User: The target is the molybdopterin synthase sulfur carrier subunit from Bacillota: MINVLFFAAIREEAGVEQVTVDKQDITVKELKEYVQETYKLSSLKQTMTAVNEEFVTDEETIGTGDTVAFIPPVSGG

The starting minibinder is: PPLPGLTAADLAAIRESKRINLRLAEIVNGFYNEFIRRGVPTPARRALSRRFVRNLLRLLRAADRLSMPVPEMERRLRRIRELLRRYREAVAAS

Structure prediction before any mutation:
């Protein structure tokens, strides 16, 4: 199980602060795609990602027990 | 008609919130850009990055829940700005 945290506009779209995802050994990019489709979210391509309170790139692999935060881009970009 | 109009204090609070959000955006984007540019961090940069993310996520959650007074939000914003400054210094020293 992967714990996924939503903040700000992403939280508003999802309607919840967090979900659990029954996946393992997937990349951040793959998790973004899965979550977008499953929870009907706008694109997460531009979001910053943190795994276990560390910033990571879309290439990072995520496993069981990891906590993933999607941080929406804010104005300026 | 709608509820009584916003007071000057209400409008000031809305402008304050927008200003805080813009400052937050600049700091977070600055930190993330330094992070993606630098690859695998040294132990010192990793520690600063973890502290930055921890403080950021607490601030974002408190903002979502409207559970933090504006002065406390500003203190935490100053804290993450300080962590960005230290991160940039650690990058420059390496």

How does it sit?

Reply: All structures and binding outcomes here are computational estimates, and none has been measured. Binder helix 1 lays V28, F31, Y32 and F35 across the target's M48, F55 and V56. On helix 2, L56, L57 and L60 cover the target's F7, A69 and I71. Flanking them, binder arginines pair with the target's E17, E53 and E54, and binder D64 with target R11.

User: Is this binder improved by L22->E + R46->Q + L60->V?

Reply: It appears not; predicted binding is far worse. Binder Q46 hydrogen-bonds to target E54 where arginine makes a salt bridge. The shorter V60 keeps target F7 but loses I71, and E22 only grazes target V74. Weaker charge pairing and thinner packing may both contribute. The start remains the incumbent, the best design so far.

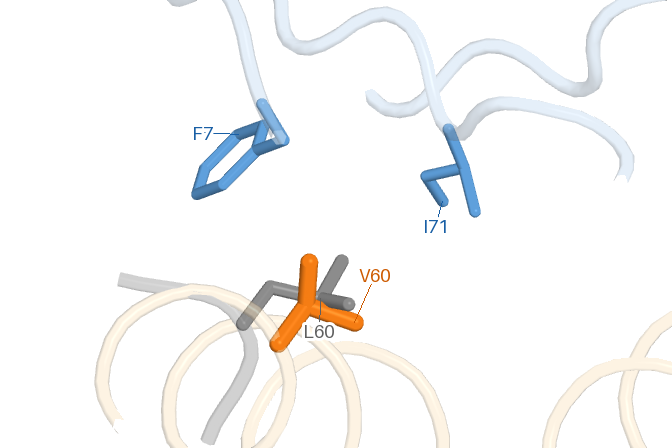
L60->V beside target F7 and I71, with the old side chain gray, the new one orange and target residues blue. Each close-up shows one of several predicted models, with close polar atoms joined by dashes; the text follows the consensus of the predictions, so the two can differ.

User: Say what R54->L + L57->Y + L60->V does to the interaction.

Reply: It loosens the modelled interaction greatly. Binder L54 still lies against target E53 but cannot form arginine's salt bridge. Y57 and V60 both lose target I71, which suggests that the original leucines fit this nonpolar patch better.

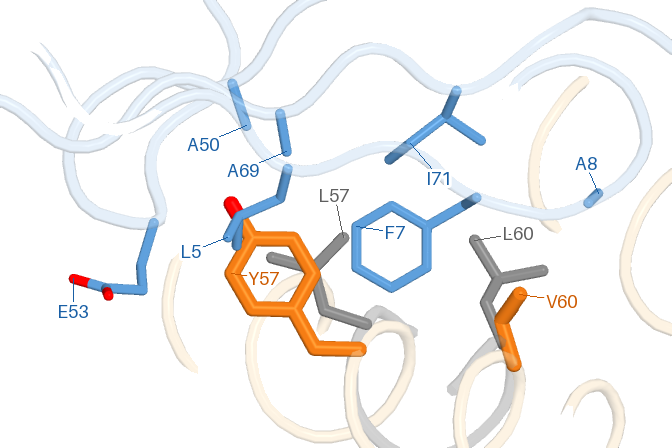
L57->Y and L60->V near target F7, A69 and I71.

User: Does Y32->R + S49->V impair binding?

Reply: Yes, predicted binding is impaired. Binder R32 keeps target M48 and hydrogen-bonds to target Q46, but gives up the tyrosine's packing on F55. Position 49 only brushes the target either way. Losing that aromatic contact may outweigh the gains, though the edits cannot be separated.

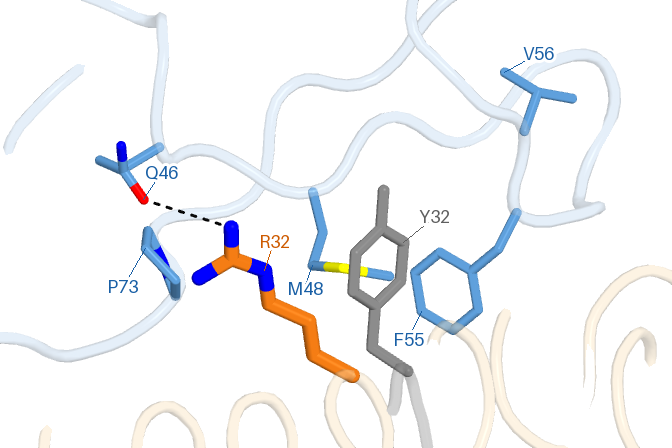
Y32->R near target Q46, M48 and F55.

User: Evaluate L22->W + N29->Q + R65->E: better binder, worse binder, or equivalent?

Reply: A worse binder, by prediction. Binder W22 and Q29 find no lasting contact. At 65, a salt bridge to target E17 gives way to one negative charge facing another, and nearby binder R61 loses some of its hold on E17. Repulsion is the likeliest explanation.

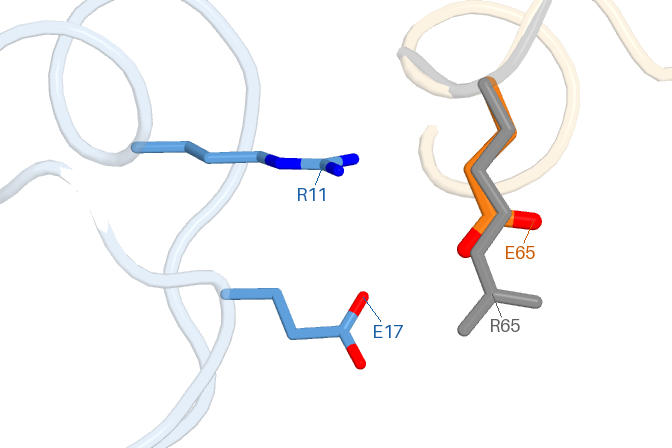
R65->E with target R11 and E17.

User: Summarise the binding consequence of F31->V + L57->I + L60->V.

Reply: Greatly reduced binding is predicted, and the complex cannot be modelled reliably. In the incumbent, binder F31 rests on target F55, and both leucines on F7 and I71. All the replacements branch at the beta carbon, which changes their reach and suits helices less well, but the cause remains uncertain.

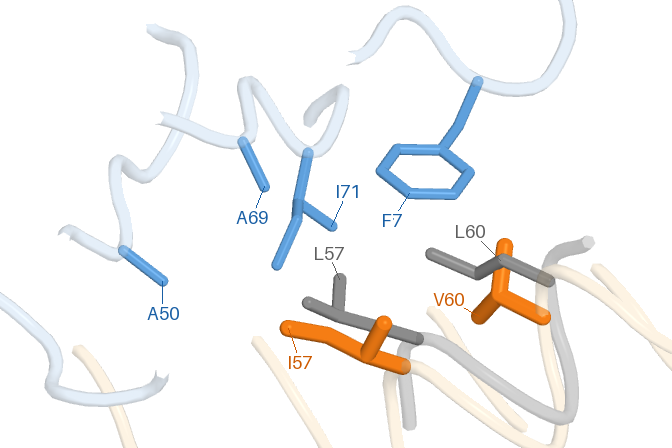
L57->I and L60->V with target F7, A50, A69 and I71.

User: Is the binder improved by S49->D + R54->W + L60->I?

Reply: It appears not; computed binding falls sharply, with no trustworthy pose to inspect. Tryptophan cannot keep binder R54's salt bridge to target E53, and D49 adds negative charge near that same glutamate. Isoleucine also reshapes a side chain that rests on target F7 and I71. Any of these could matter.

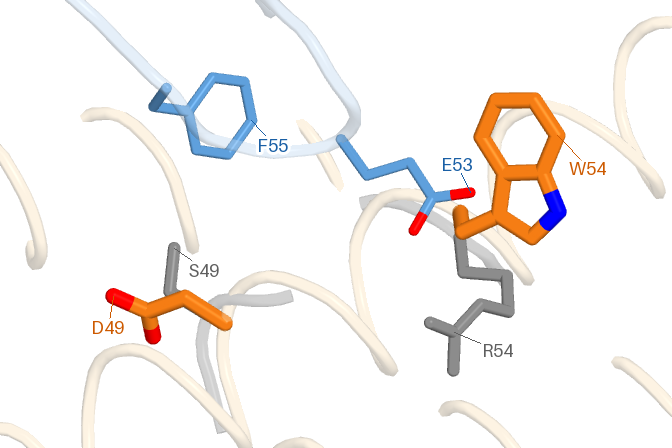
R54->W and S49->D with target E53 and F55.

User: What does V28->G + Y32->R + E74->R do to the interaction?

Reply: It tightens the predicted interaction, and this design becomes the incumbent. Binder G28 withdraws to a light touch on target M48 and F55, while R32 packs on both, as the tyrosine does. Binder E26 gains target V74, and N29 gains M48. Removing the valine may let helix 1 settle differently. Binder R74, on helix 3, has no stable contact, though its charge could suit this acidic target.

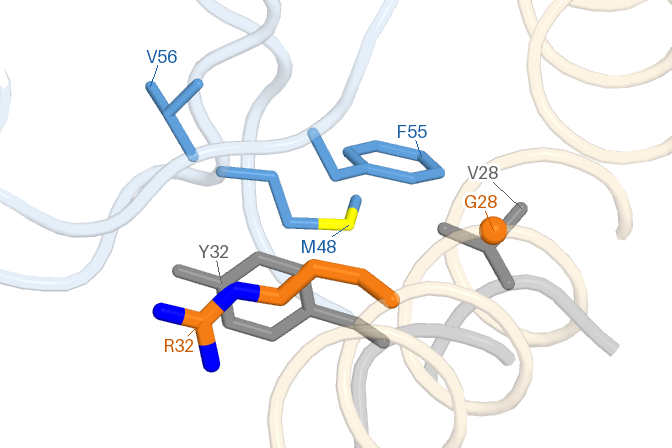
Y32->R and V28->G near target M48, F55 and V56.

User: Does G28->V + R32->Y + L56->A impair binding?

Reply: No; predicted binding is left about intact, and the incumbent stays. The restored binder V28 packs on target M48, and Y32 on M48 and F55. A56 loses leucine's already faint contact with target F55 and I71. So glycine and arginine seem dispensable here, and the retained binder R74 may have contributed to the earlier gain.

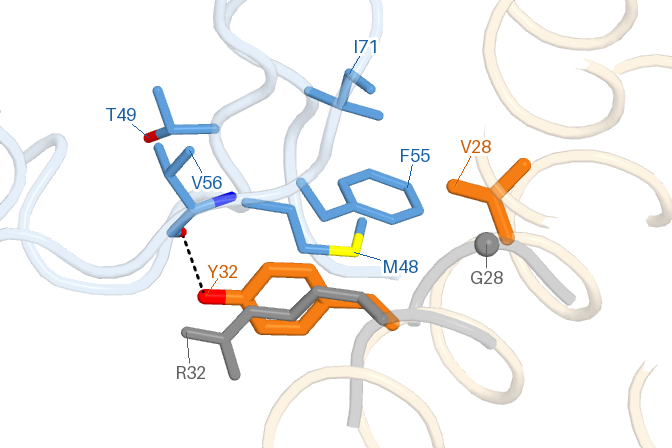
R32->Y and G28->V near target M48, F55 and I71.

User: Is N21->L + I36->V + A44->E better, worse or equivalent?

Reply: Better, as modelled, making it the incumbent. Yet none of the new side chains holds a contact: binder 21 loses its brush with target A8, 36 leaves V56 and T57, and 44 stays clear. Elsewhere, binder L22 gains target P72 and V74 and A25 gains M48, while F31 leaves F55. The benefit may come indirectly from this repacking of helix 1.

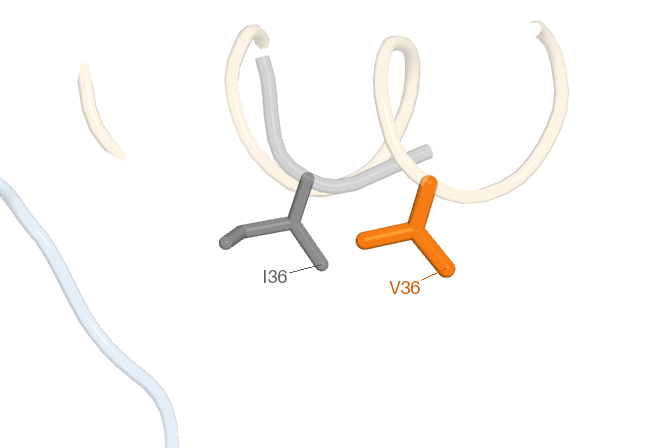
I36->V, with the old binder laid onto the new pose and no target residue close enough to draw.

User: Summarise the consequence of R46->N + L60->I.

Reply: Much reduced binding is expected. The short, neutral binder N46 loses target E54 entirely, salt bridge included. I60 keeps target F7 and adds I71, but the pose shifts, parting binder L22 from target P72 and A25 from M48. An added hydrophobic contact does not guarantee a better interface.

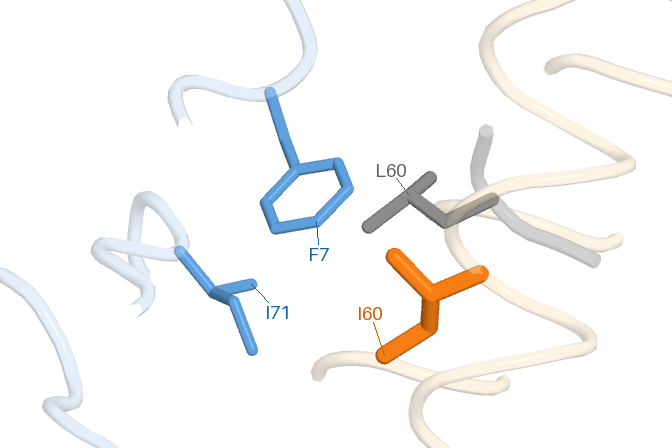
L60->I beside target F7 and I71.

User: Is the binder improved by R23->V + G28->M + R65->H?

Reply: It appears not; modelled binding is far worse. Binder M28 reaches target M48 and I71, but the pose moves and L22 loses P72 and V74, perhaps because methionine wedges helix 1 aside. H65 has a hydrogen bond to target E17 in place of a salt bridge, and V23 drops a marginal contact with V74.

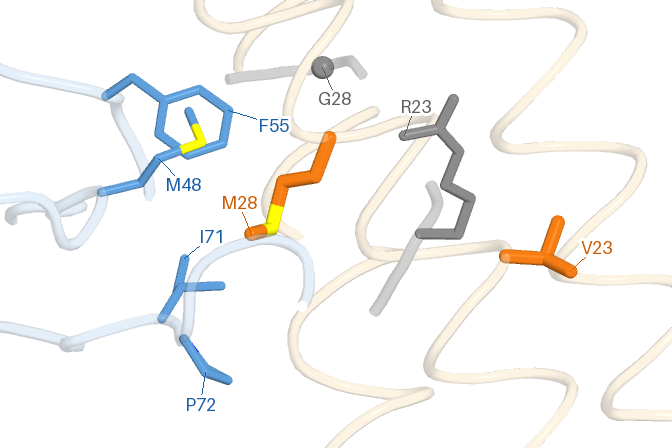
G28->M and R23->V near target M48, F55, I71 and P72, with the old binder laid onto the new pose.

User: Say what L22->T + A25->L + D64->N does to the interaction.

Reply: It loosens it greatly in the prediction. Binder T22 gives up leucine's packing on target P72 and V74, and the larger L25 moves from target M48 to V74. The binder shifts, and its E26 loses a hydrogen bond to the V74 backbone. N64 bonds to the backbone of target F6 and A8 but forfeits the salt bridge with R11. Both crowding and lost charge are plausible causes.

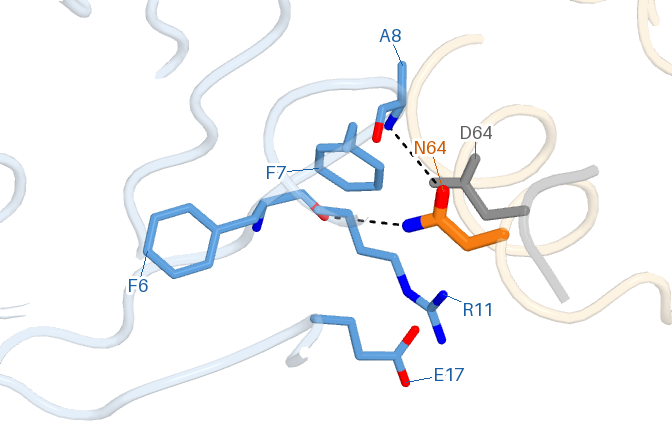
D64->N among target F6, F7, A8, R11 and E17.

User: Does P1->S + N29->E impair binding?

Reply: Yes, computed binding is impaired. Binder position 1 stays off the interface, so 29 is the likelier cause. Glutamate keeps target M48 and hydrogen-bonds to the V74 backbone but leaves F55, while binder L22 loses target P72 and V74. A charge seems poorly suited to this nonpolar spot.

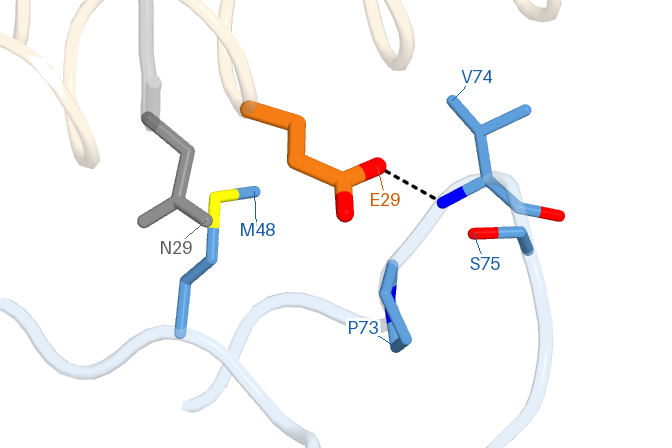
N29->E near target M48, P73 and V74, with the old binder laid onto the new pose.

User: Evaluate N29->L + Y87->I.

Reply: A better binder by prediction, and the new incumbent. Binder L29 packs on target M48 and F55, just as asparagine does, but offers them hydrocarbon in place of a polar amide that is costly to bury. That probably explains the gain, although I87, away from the target on helix 3, could act indirectly.

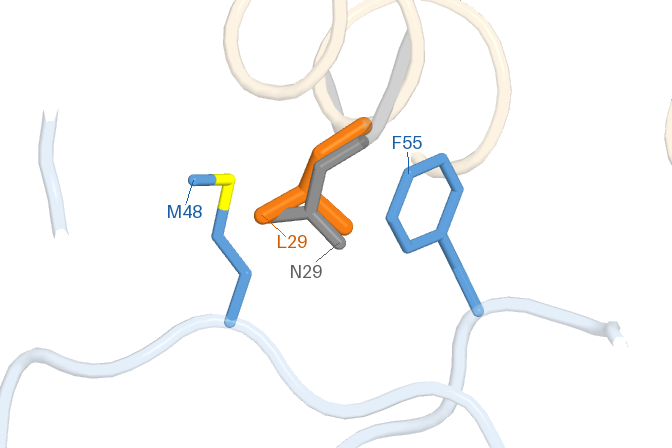
N29->L against target M48 and F55.

User: Summarise the consequence of R23->I + V53->N + L60->Y.

Reply: Sharply reduced binding is predicted. Binder N53 swaps valine's packing on target E53 and F55 for contact with E54 and a hydrogen bond to the F55 backbone. The bulky Y60 reaches target I71 as well as F7, and I23 makes no lasting contact. The binder shifts, and L22 loses target P72. Polarity at 53 or bulk at 60 may unseat it.

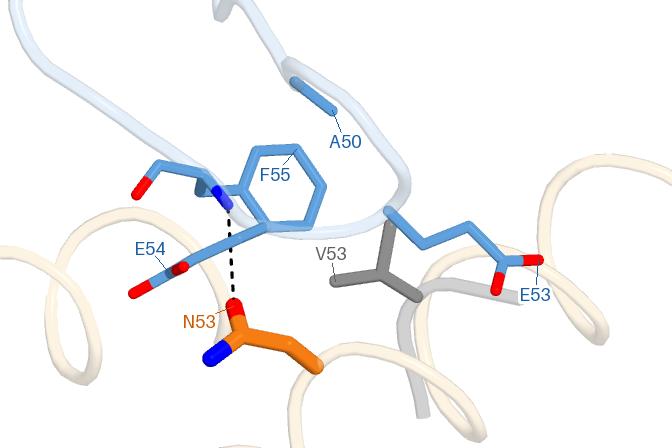
V53->N near target A50, E53, E54 and F55.

User: Is the binder improved by L22->W + L29->V + R61->I?

Reply: It appears not; predicted binding drops steeply. Binder W22 spreads from target P72 and V74 onto M48, I71 and P73, and V29 keeps M48 and F55. But I61 merely grazes target L5, abandoning arginine's salt bridge to E17, packing on F7 and hydrogen bonds to the F6 and E17 backbone. That loss probably dominates, though binder E26 also loses target V74.

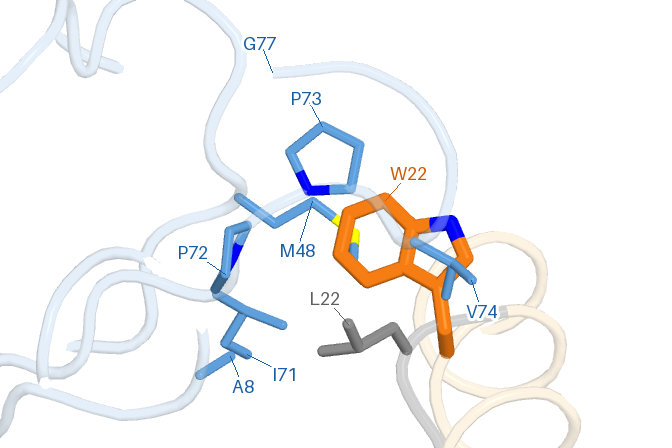
L22->W among target M48, I71, P72, P73 and V74.

User: What does R19->E + R54->Q + L57->Y do to the interaction?

Reply: It loosens the modelled interaction. Binder Q54 reaches target E53 with a hydrogen bond instead of a salt bridge. Y57 gains target L5 but again loses I71, while position 19 only skims V74 either way. A new salt bridge from binder R45 to target E54 apparently does not compensate.

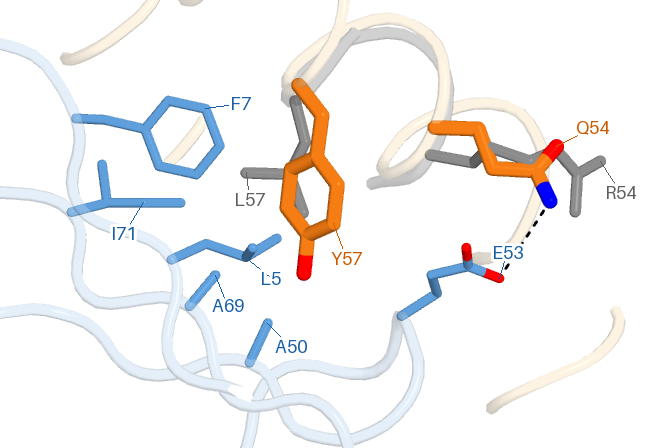
L57->Y and R54->Q near target L5, F7, E53, A69 and I71.

User: Which design is best overall?

Reply: The incumbent carrying N21->L + V28->G + N29->L + Y32->R + I36->V + A44->E + E74->R + Y87->I. It has a confidently modelled interface and is predicted to bind far better than the start: PPLPGLTAADLAAIRESKRILLRLAEIGLGFRNEFVRRGVPTPERRALSRRFVRNLLRLLRAADRLSMPVPEMRRRLRRIRELLRRIREAVAAS

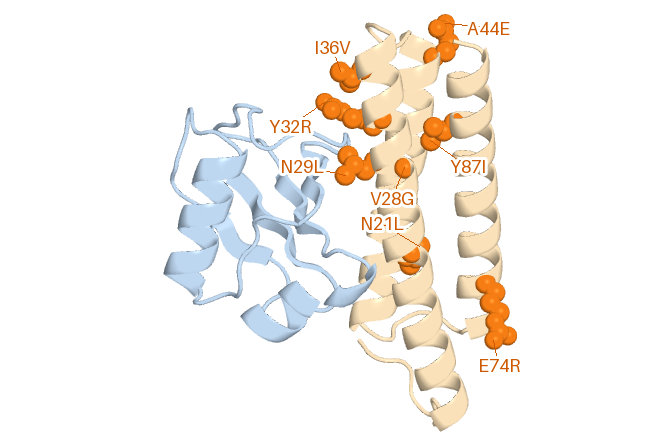
The whole final complex, with the target pale blue, the binder pale orange and side chains that differ from the start as orange spheres.

User: What does this target want from a binder?

Reply: The predictions favor a hydrophobic center edged with complementary charges, though edits come in groups, so each preference is an inference.

On binder helix 2, they favor leucine at 57 and 60 over the target's F7 patch, and valine at 53 against F55. Arginines at 46, 54, 61 and 65 meet the target's E54, E53 and, for the last two, E17. Binder R61 and D64 also hydrogen-bond to the target backbone at F6 and A8.

On binder helix 1, they favor leucine at 29 on target M48 and F55, leucine at 22 on P72 and V74, and small residues at 25 and 28. Position 32 can take arginine or tyrosine, depending on its neighbors.

They disfavor neutralizing or reversing the paired charges, putting a charge at binder 29 or a polar group at 53, and adding bulk at 25 or 28. Beta-branched residues or tyrosine at 57 and 60 appear only in designs predicted to bind worse.